Shaping a minibinder for D,D-heptose 1,7-bisphosphate phosphatase

The target was D,D-heptose 1,7-bisphosphate phosphatase from Rhodanobacteraceae.

Target sequence: MTGRRALFLDKDGVINVDHVYVCTPERTDFISGIFGLCRAATAHGYLNVVVTNQAGIARGYYAERDFLSYMDWVRDEFRKHGAQLDAVYHCPHHPRHGIGEYLRDCECRKPKPGMVLAAQRELGVDLAGSLLLGDKPSDLEAGKAAGVGRCIEMRVVQNGGFARPCLDSAAVQDVFHLLANQTR

Starting minibinder: SKDERLRRLYIALKPIHAEMARLRREYRRLRRENRIRAAARVLARLRALKRIMQELSREAHRIIEELDRQ

A model of the two together, with the target as the first chain:
């Protein structure tokens, strides 16, 4: 199998600041460093794959179609910065707090591995050679359960002023080293 | 209920964040124009809104975690 490697990314807390159910451009603050990290992943032959829980859909705070349109905008913003997101997987469910068909104990909601496994099946991803970047224990658990080779906790460094929040430099360096050296 | 409380927090957070985004654009413009006192007034407003936004966000995240554990 000639599967591609992926950099799996959480959205809220990794791509954008987690301002609680962010689903519009107006509420989106991109985290400094994410575009460059994704460019580096692409340059080393990795796919950038978003895996995100979107319980705001389950709760009826925004429609699934609105989330899909919003992610089209996010992907356009990445392209404007010379980066790309190759795929987006989302879980619109919640097992206890959902409306209609979204009230569901599914296999895709992190910490379950369903979204990562879907990427493996649909994109031919080599999970053992892949990385996962998340800011919550459930992200790391989903990656580990799926068999992602390295799962990295990402923290956002918030300055006291109005400088943009940025990715933790130690974690970013770990990712850069892994991107450059993992296939030796 | 915690579900109702969370919805009220979400509704309250949206206009606060929209106003902060508007004020950040205004702050950048004033800085570009070297309007130091006007920029400082906008910055003070941004700081006040940021504190409110952070307090509401922490509460919302707390409730989300509680509901996810149930």
């Amino acid at each position: 199998m000639t599967g591609r490697r992926a950099l799996f990314l959480d959205k809220d807390g990794v791509i954008n600041v987690d301002h609680v159910y962010v689903c519009t451009p107006e509420r989106t603050d991109f985290i400094s460093g994410i575009f460059g990290l994704c460019r580096a992943a692409t340059a080393h032959g990795y796919l950038n794959v978003v895996v995100t829980n979107q319980a705001g859909i389950a709760r009826g705070y925004y429609a699934e179609r609105d989330f899909l349109s919003y992610m089209d905008w996010v992907r356009d913003e990445f392209r404007k910065h010379g980066a790309q997101l190759d795929a987006v997987y989302h879980c619109p469910h919640h097992p206890r707090h959902g409306i209609g068909e979204y009230l569901r104990d599914c296999e895709c909601r992190k910490p379950k591995p369903g979204m990562v496994l879907a990427a493996q099946r649909e994109l031919g991803v080599d999970l053992a050679g892949s990385l996962l970047l998340g800011d919550k224990p459930s992200d790391l658990e989903a990656g580990k359960a799926a068999g992602v080779g390295r799962c990295i906790e990402m923290r956002v460094v918030q300055n006291g002023g109005f400088a943009r929040p940025c990715l933790d430099s130690a974690a970013v360096q770990d990712v850069f080293h892994l991107l450059a050296n993992q296939t030796r | 209920s915690k579900d109702e409380r969370l919805r009220r927090l979400y509704i309250a957070l949206k206009p606060i964040h929209a106003e902060m985004a508007r004020l950040r654009r205004e702050y950048r413009r004033l800085r570009r124009e070297n309007r130091i006192r006007a920029a400082a007034r906008v910055l003070a407003r941004l700081r006040a809104l940021k504190r409110i936004m952070q307090e509401l966000s922490r509460e919302a995240h707390r409730i989300i975690e509680e509901l996810d554990r149930q």

Every structure and binding outcome described here was predicted by computer, not measured.

The first variant changed the binder's Leu6 to Tyr, Ala60 to Leu and His61 to Arg, and was expected to reduce affinity greatly. These residues had rested against the target, Leu6 on Tyr21 and Arg59, Ala60 on Val20, and His61 on Asp18 and Val20. The larger side chains may have crowded that surface, but no reliable bound structure emerged to show it.

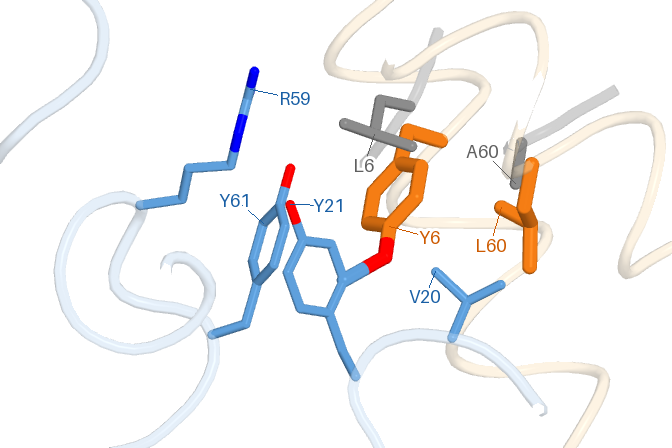
Leu6 to Tyr and Ala60 to Leu near target Val20, Tyr21, Arg59 and Tyr61, with old side chains gray, new ones orange and target residues blue. The close-ups each come from a single predicted structure, whose polar contacts are dashed; the text counts only contacts that most of the models share.

Changing Asp3 to Ser, Arg7 to Leu and Tyr10 to Glu also brought a large expected reduction in affinity. Asp3 had formed a salt bridge with target Arg59, Arg7 had lain against target Tyr61, and Tyr10 had touched both that ring and Tyr21. Again the binder's placement was too uncertain to interpret.

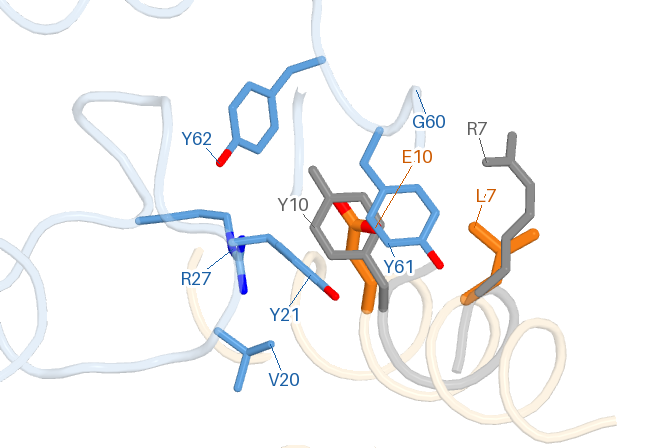
Tyr10 to Glu and Arg7 to Leu, with target Val20, Tyr21, Arg27 and Tyr61.

Leu6 to Glu, Ala60 to Gln and His61 to Tyr were together expected to reduce affinity. Glu6 paired with target Arg59 and hydrogen-bonded to target Tyr21 and Tyr61. Gln60 stayed on the target's Val20, while the new tyrosine traded its Asp18 for Lys136. However, binder Arg7, Leu13 and His17 all lost packing, which the added polar bonds apparently did not repay.

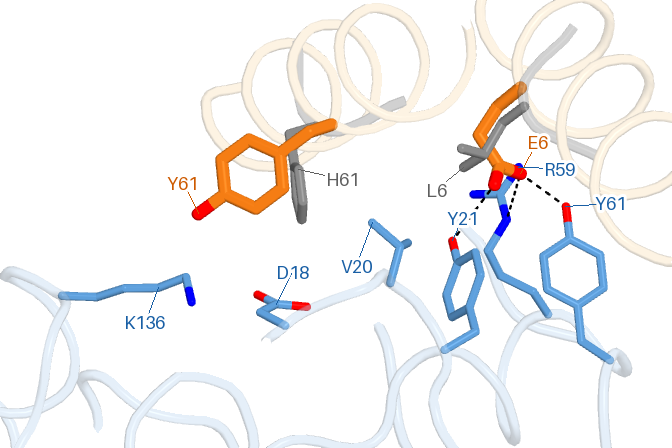
Leu6 to Glu and His61 to Tyr, with target Asp18, Val20, Tyr21, Arg59, Tyr61 and Lys136.

On its own, Tyr10 to Arg was expected to reduce affinity sharply. Arginine still lay against target Tyr21 and Tyr61, and even added a hydrogen bond to the latter's backbone, so the contacts did not explain the loss. Perhaps a flexible, charged chain suited this aromatic patch less well than a flat ring.

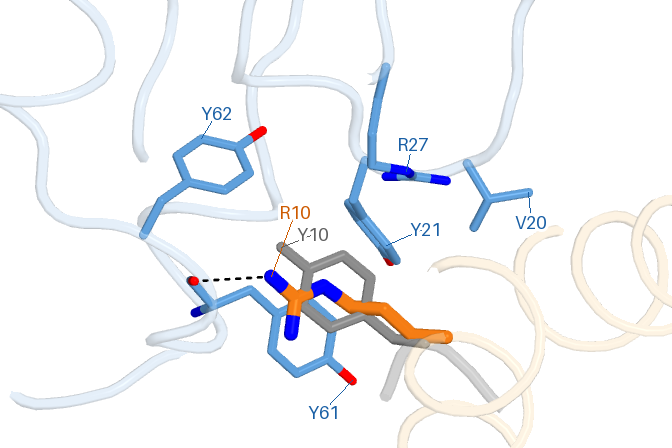
Tyr10 to Arg beside target Tyr21, Arg27 and Tyr61.

With Arg31 to Lys, Met53 to Lys and Gln70 to Glu, expected affinity was essentially unchanged. Position 31 had no lasting contact either way, and Glu70 kept the backbone hydrogen bond to target Arg96. Lys53 hydrogen-bonded to target His19, which methionine had only grazed, but binder Arg24 lost its salt bridge to target Asp29. The starting sequence remained the working design.

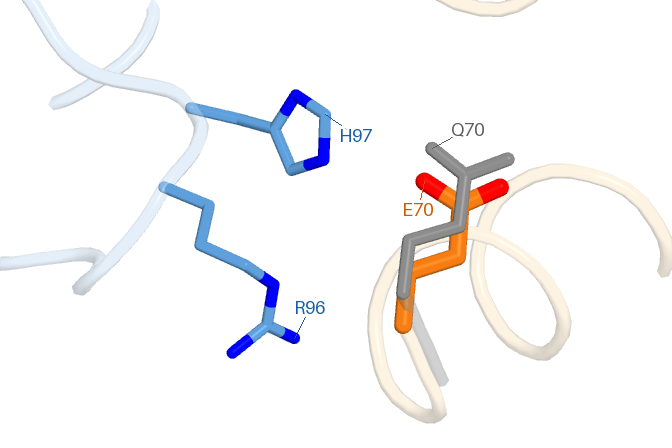
Gln70 to Glu beside target Arg96 and His97.

Arg47 to Glu, Leu67 to Arg and Arg69 to Ile were expected to reduce affinity substantially. Position 47 left target Phe162, and position 69 stayed marginal. Arg67 kept its backbone hydrogen bond to target Arg96 but lost the one to His97. It also brought positive charge near the target's Arg59 and Arg96, a plausible but unisolated cost.

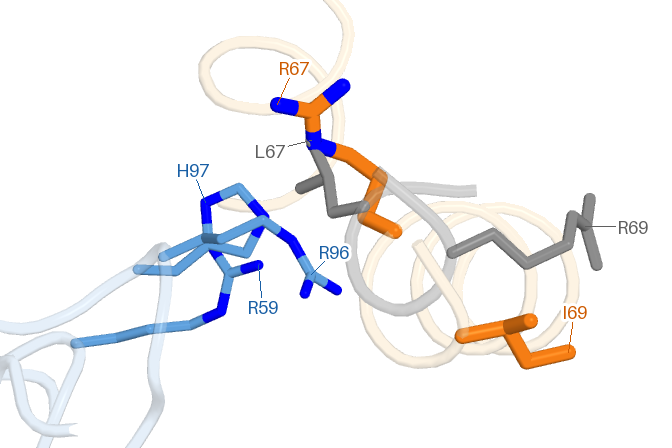
Leu67 to Arg and Arg69 to Ile, with target Arg59, Arg96 and His97.

Met53 to Arg, Leu67 to Gln and Gln70 to Glu were expected to enhance affinity, and all three entered the working design. Arg53 lay against target His19, hydrogen-bonded to it and formed a salt bridge with target Asp29. Gln67 added a hydrogen bond to target Arg59, while Glu70 paired with the target's Arg96 and bonded to its His97. Complementary charges probably helped, though Glu70 had already appeared in a variant with no gain, and no replacement could claim the credit alone.

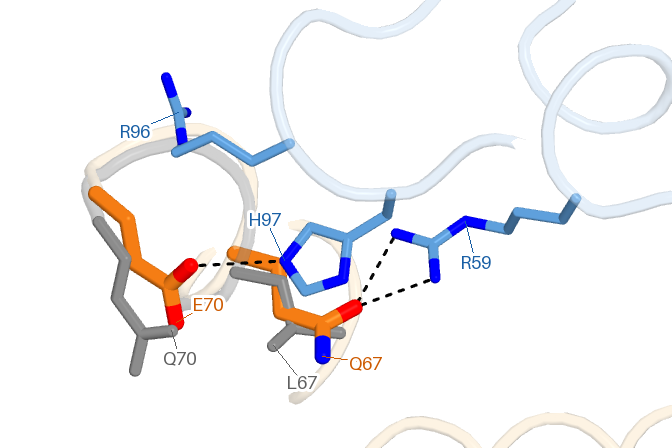
Leu67 to Gln and Gln70 to Glu, with target Arg59, Arg96 and His97.

Expected affinity was reduced by Asp3 to Lys, Ala18 to Lys and Arg47 to Val. Reversing the charge at position 3 removed the salt bridge to target Arg59 and the hydrogen bond to target His97. Binder Arg7 also left target Tyr61, and Glu70 lost its salt bridge. Lys18 merely kept a backbone bond to target Glu26, and Val47's packing on target Gly161 and Phe162 seemed too little compensation.

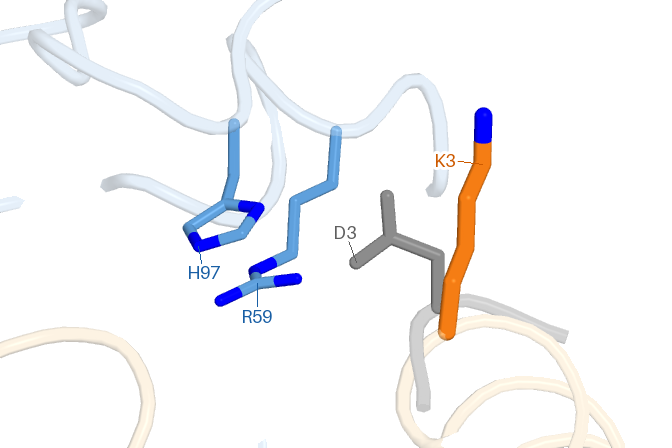
Asp3 to Lys beside target Arg59 and His97.

The single replacement Ser57 to Val was expected to enhance affinity, and it joined the working design. Serine had hardly reached target Val20, whereas valine sat against both it and His19. Binder Tyr10 also gained contact with Val20 and a hydrogen bond to the backbone of target Tyr21. A small hydrophobic branch probably filled space that serine had left open.

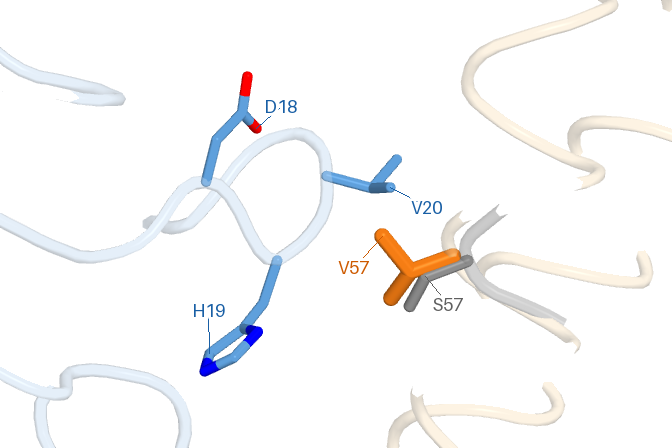
Ser57 to Val beside target Asp18, His19 and Val20.

A variant with Tyr10 to Phe, Arg47 to Ser and Arg53 to Asp was expected to reduce affinity. Phe10 stayed on target Tyr21 and Tyr61 but left Val20 and Arg27 and, lacking a hydroxyl, lost the bond to Tyr21's backbone. Asp53 gave up the bonds to target His19 and Asp29, and may have been repelled by the latter. Position 47 had little contact to lose.

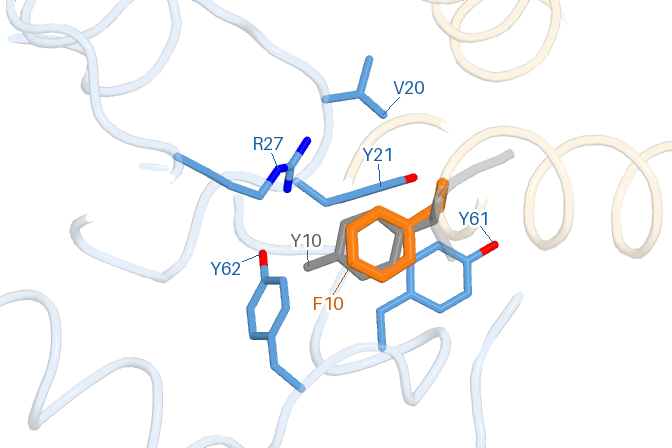
Tyr10 to Phe among target Val20, Tyr21, Arg27 and Tyr61.

Tyr10 to Glu, this time alone, was expected to reduce affinity. Glutamate formed a salt bridge with target Arg27 and still touched Tyr61, but abandoned Val20 and Tyr21. Binder Leu6, Arg7 and Leu13 lost contacts too. The new charge pair seemed a poor exchange for the ring's broad coverage.

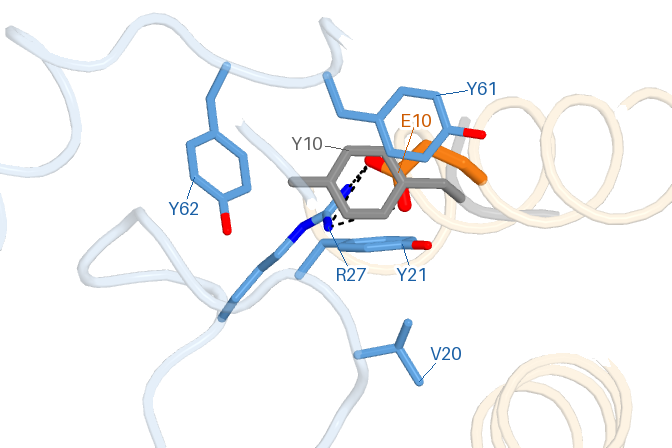
Tyr10 to Glu among target Val20, Tyr21, Arg27 and Tyr61.

Arg7 to Val likewise reduced expected affinity. Valine still touched target Tyr61, but the backbone hydrogen bond to it disappeared. Binder Tyr10 and Leu13 both left target Val20, and Tyr10 lost its bond to target Tyr21, suggesting that arginine had helped to seat this stretch of the first helix.

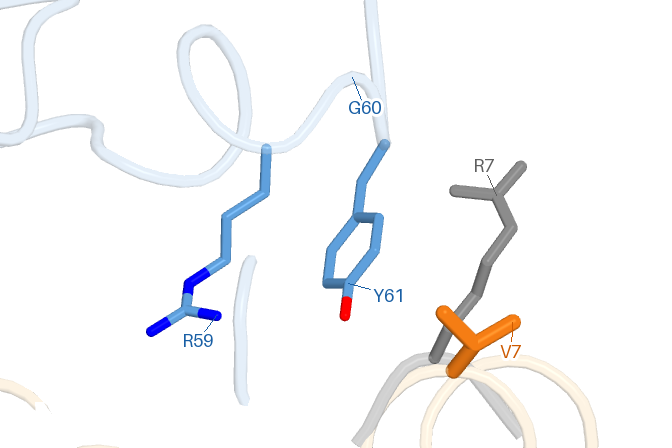
Arg7 to Val beside target Arg59, Gly60 and Tyr61.

Combining Arg7 to Ser, Arg47 to Leu and Arg53 to Lys was expected to reduce affinity. Ser7 kept the backbone bond to target Tyr61 but no longer packed against it, and binder Tyr10 again lost part of its footing. Leu47 only brushed the target. Lys53 retained the hydrogen bond to target His19 but not the salt bridge to Asp29, so it seemed an incomplete substitute for arginine.

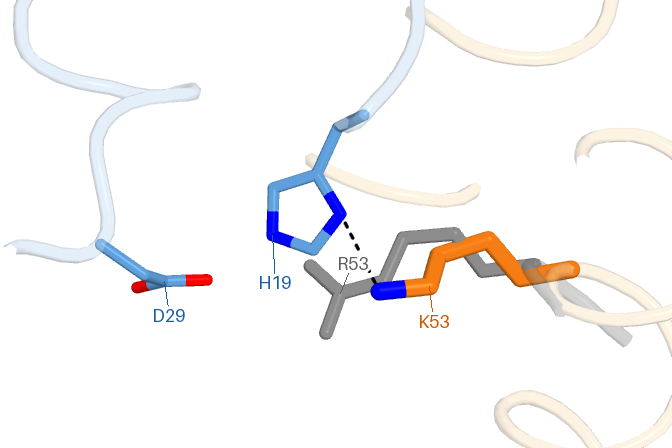
Arg53 to Lys beside target His19 and Asp29.

A steep reduction in affinity was expected from Leu13 to Met, His17 to Arg and Ala60 to Glu. Leu13 and Ala60 had both touched target Val20, and His17 had rested on target His19 and Arg27. No dependable complex was predicted, so a clash from putting glutamate against Val20, or repulsion between Arg17 and target Arg27, remained conjecture.

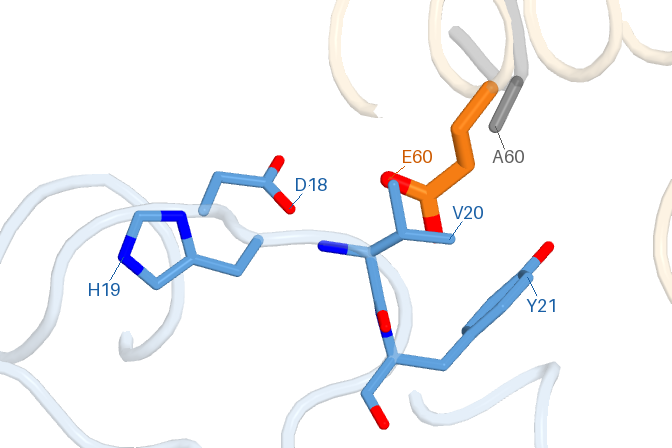
Ala60 to Glu, laid onto the earlier design's pose, with target Asp18, His19, Val20 and Tyr21.

Arg7 to Leu, Leu13 to Val and Glu70 to Ser were expected to reduce affinity markedly. Leu7 touched target Tyr61 without the backbone bond, and the shorter Val13 no longer reached target Val20. Ser70 kept only a backbone bond to target Arg96, in place of the salt bridge and the bond to His97. The cost may have been spread across both helices and the tail.

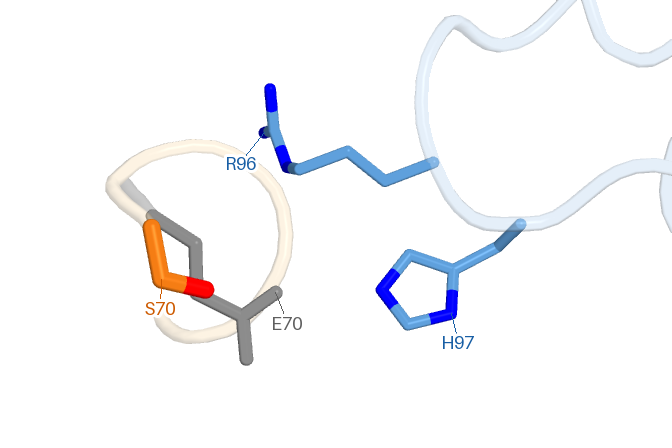
Glu70 to Ser beside target Arg96 and His97.

By itself, Tyr10 to Leu was expected to reduce affinity greatly. Leucine still touched target Val20, Tyr21 and Tyr61, but lost Arg27 and the hydrogen bond to Tyr21's backbone. Binder Leu6, Arg7 and Leu13 also shed contacts. Hydrophobicity alone appeared insufficient here, as tyrosine offered both a broad ring and a polar tip.

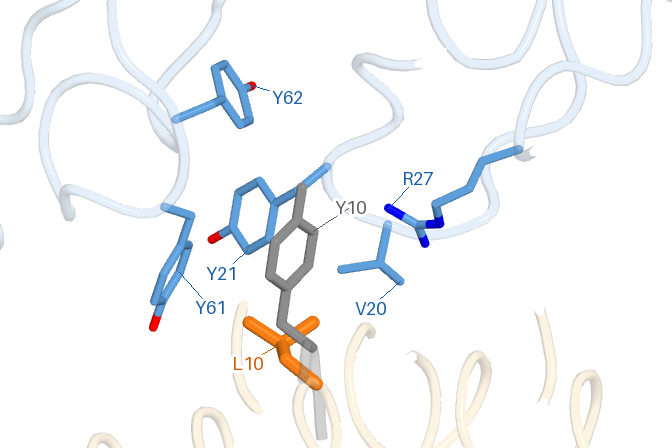
Tyr10 to Leu among target Val20, Tyr21, Arg27 and Tyr61.

Leu6 to Gly, Ala18 to Arg and Asp68 to Leu produced a large expected reduction in affinity. Glycine gave up packing on target Arg59 and Tyr61 and may have loosened the helix, while Arg18 found no steady partner. Leu68 lost aspartate's hydrogen bonds to target His94 and Arg96 and its salt bridge to Arg109, probably a poor trade in such polar, basic surroundings.

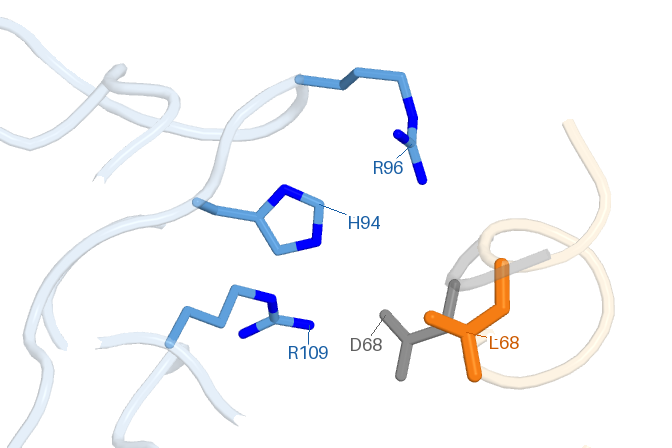
Asp68 to Leu beside target His94, Arg96 and Arg109.

His17 to Phe left expected affinity about the same and was not kept. The new ring stayed on target His19 and Arg27 and also reached Glu26. Meanwhile binder Leu13 left target Val20 and Arg53 lost its hydrogen bond to His19, so gains and losses may have cancelled.

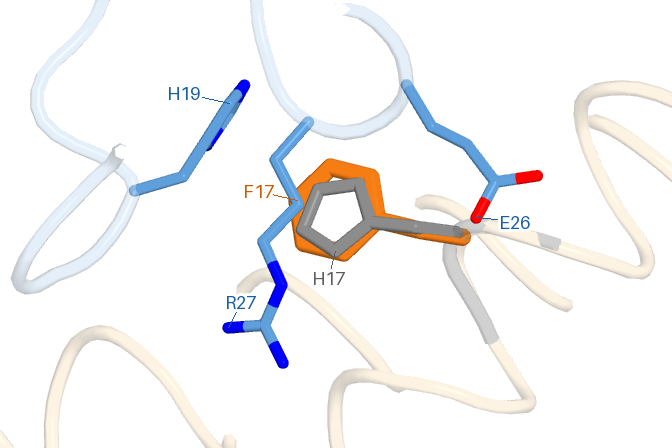
His17 to Phe beside target His19, Glu26 and Arg27.

The best design overall carried Met53 to Arg, Ser57 to Val, Leu67 to Gln and Gln70 to Glu. Its interface was confidently predicted, and it was expected to bind more tightly than the starting minibinder.

Final sequence: SKDERLRRLYIALKPIHAEMARLRREYRRLRRENRIRAAARVLARLRALKRIRQELVREAHRIIEEQDRE

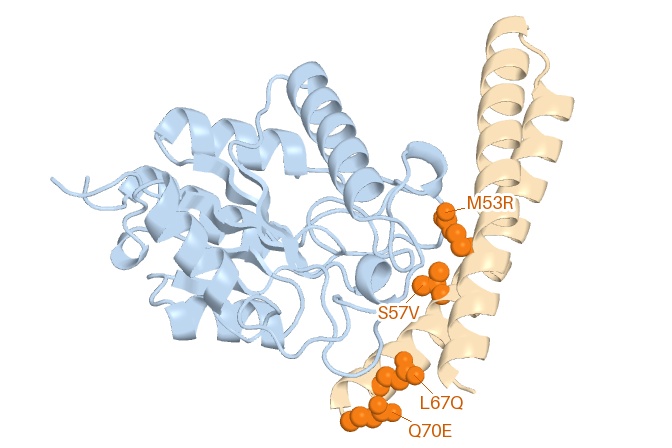
The final complex, with the target pale blue, the binder pale orange and the side chains that differ from the start as orange spheres.

The predictions favored close packing around the target's Val20, Tyr21 and Tyr61. The clearest preferences, from single replacements, were for tyrosine at binder position 10, arginine over valine at 7 and valine over serine at 57. Binder Leu6, Leu13, Ala60, His61 and Ile64 completed that surface, and either histidine or phenylalanine served at 17.

Around this core, the predictions favored matching the target's charges, although that evidence came from combined replacements. Binder Arg53 met target His19 and Asp29. The acidic Asp3, Asp68 and Glu70, with the neutral, polar Gln67, met the target's Arg59, His94, Arg96, His97 and Arg109. Variants fared poorly when they replaced Tyr10, shortened Arg7, enlarged Ala60, removed those acids or put positive charge at 3 or 67, even when they gained new contacts along the way.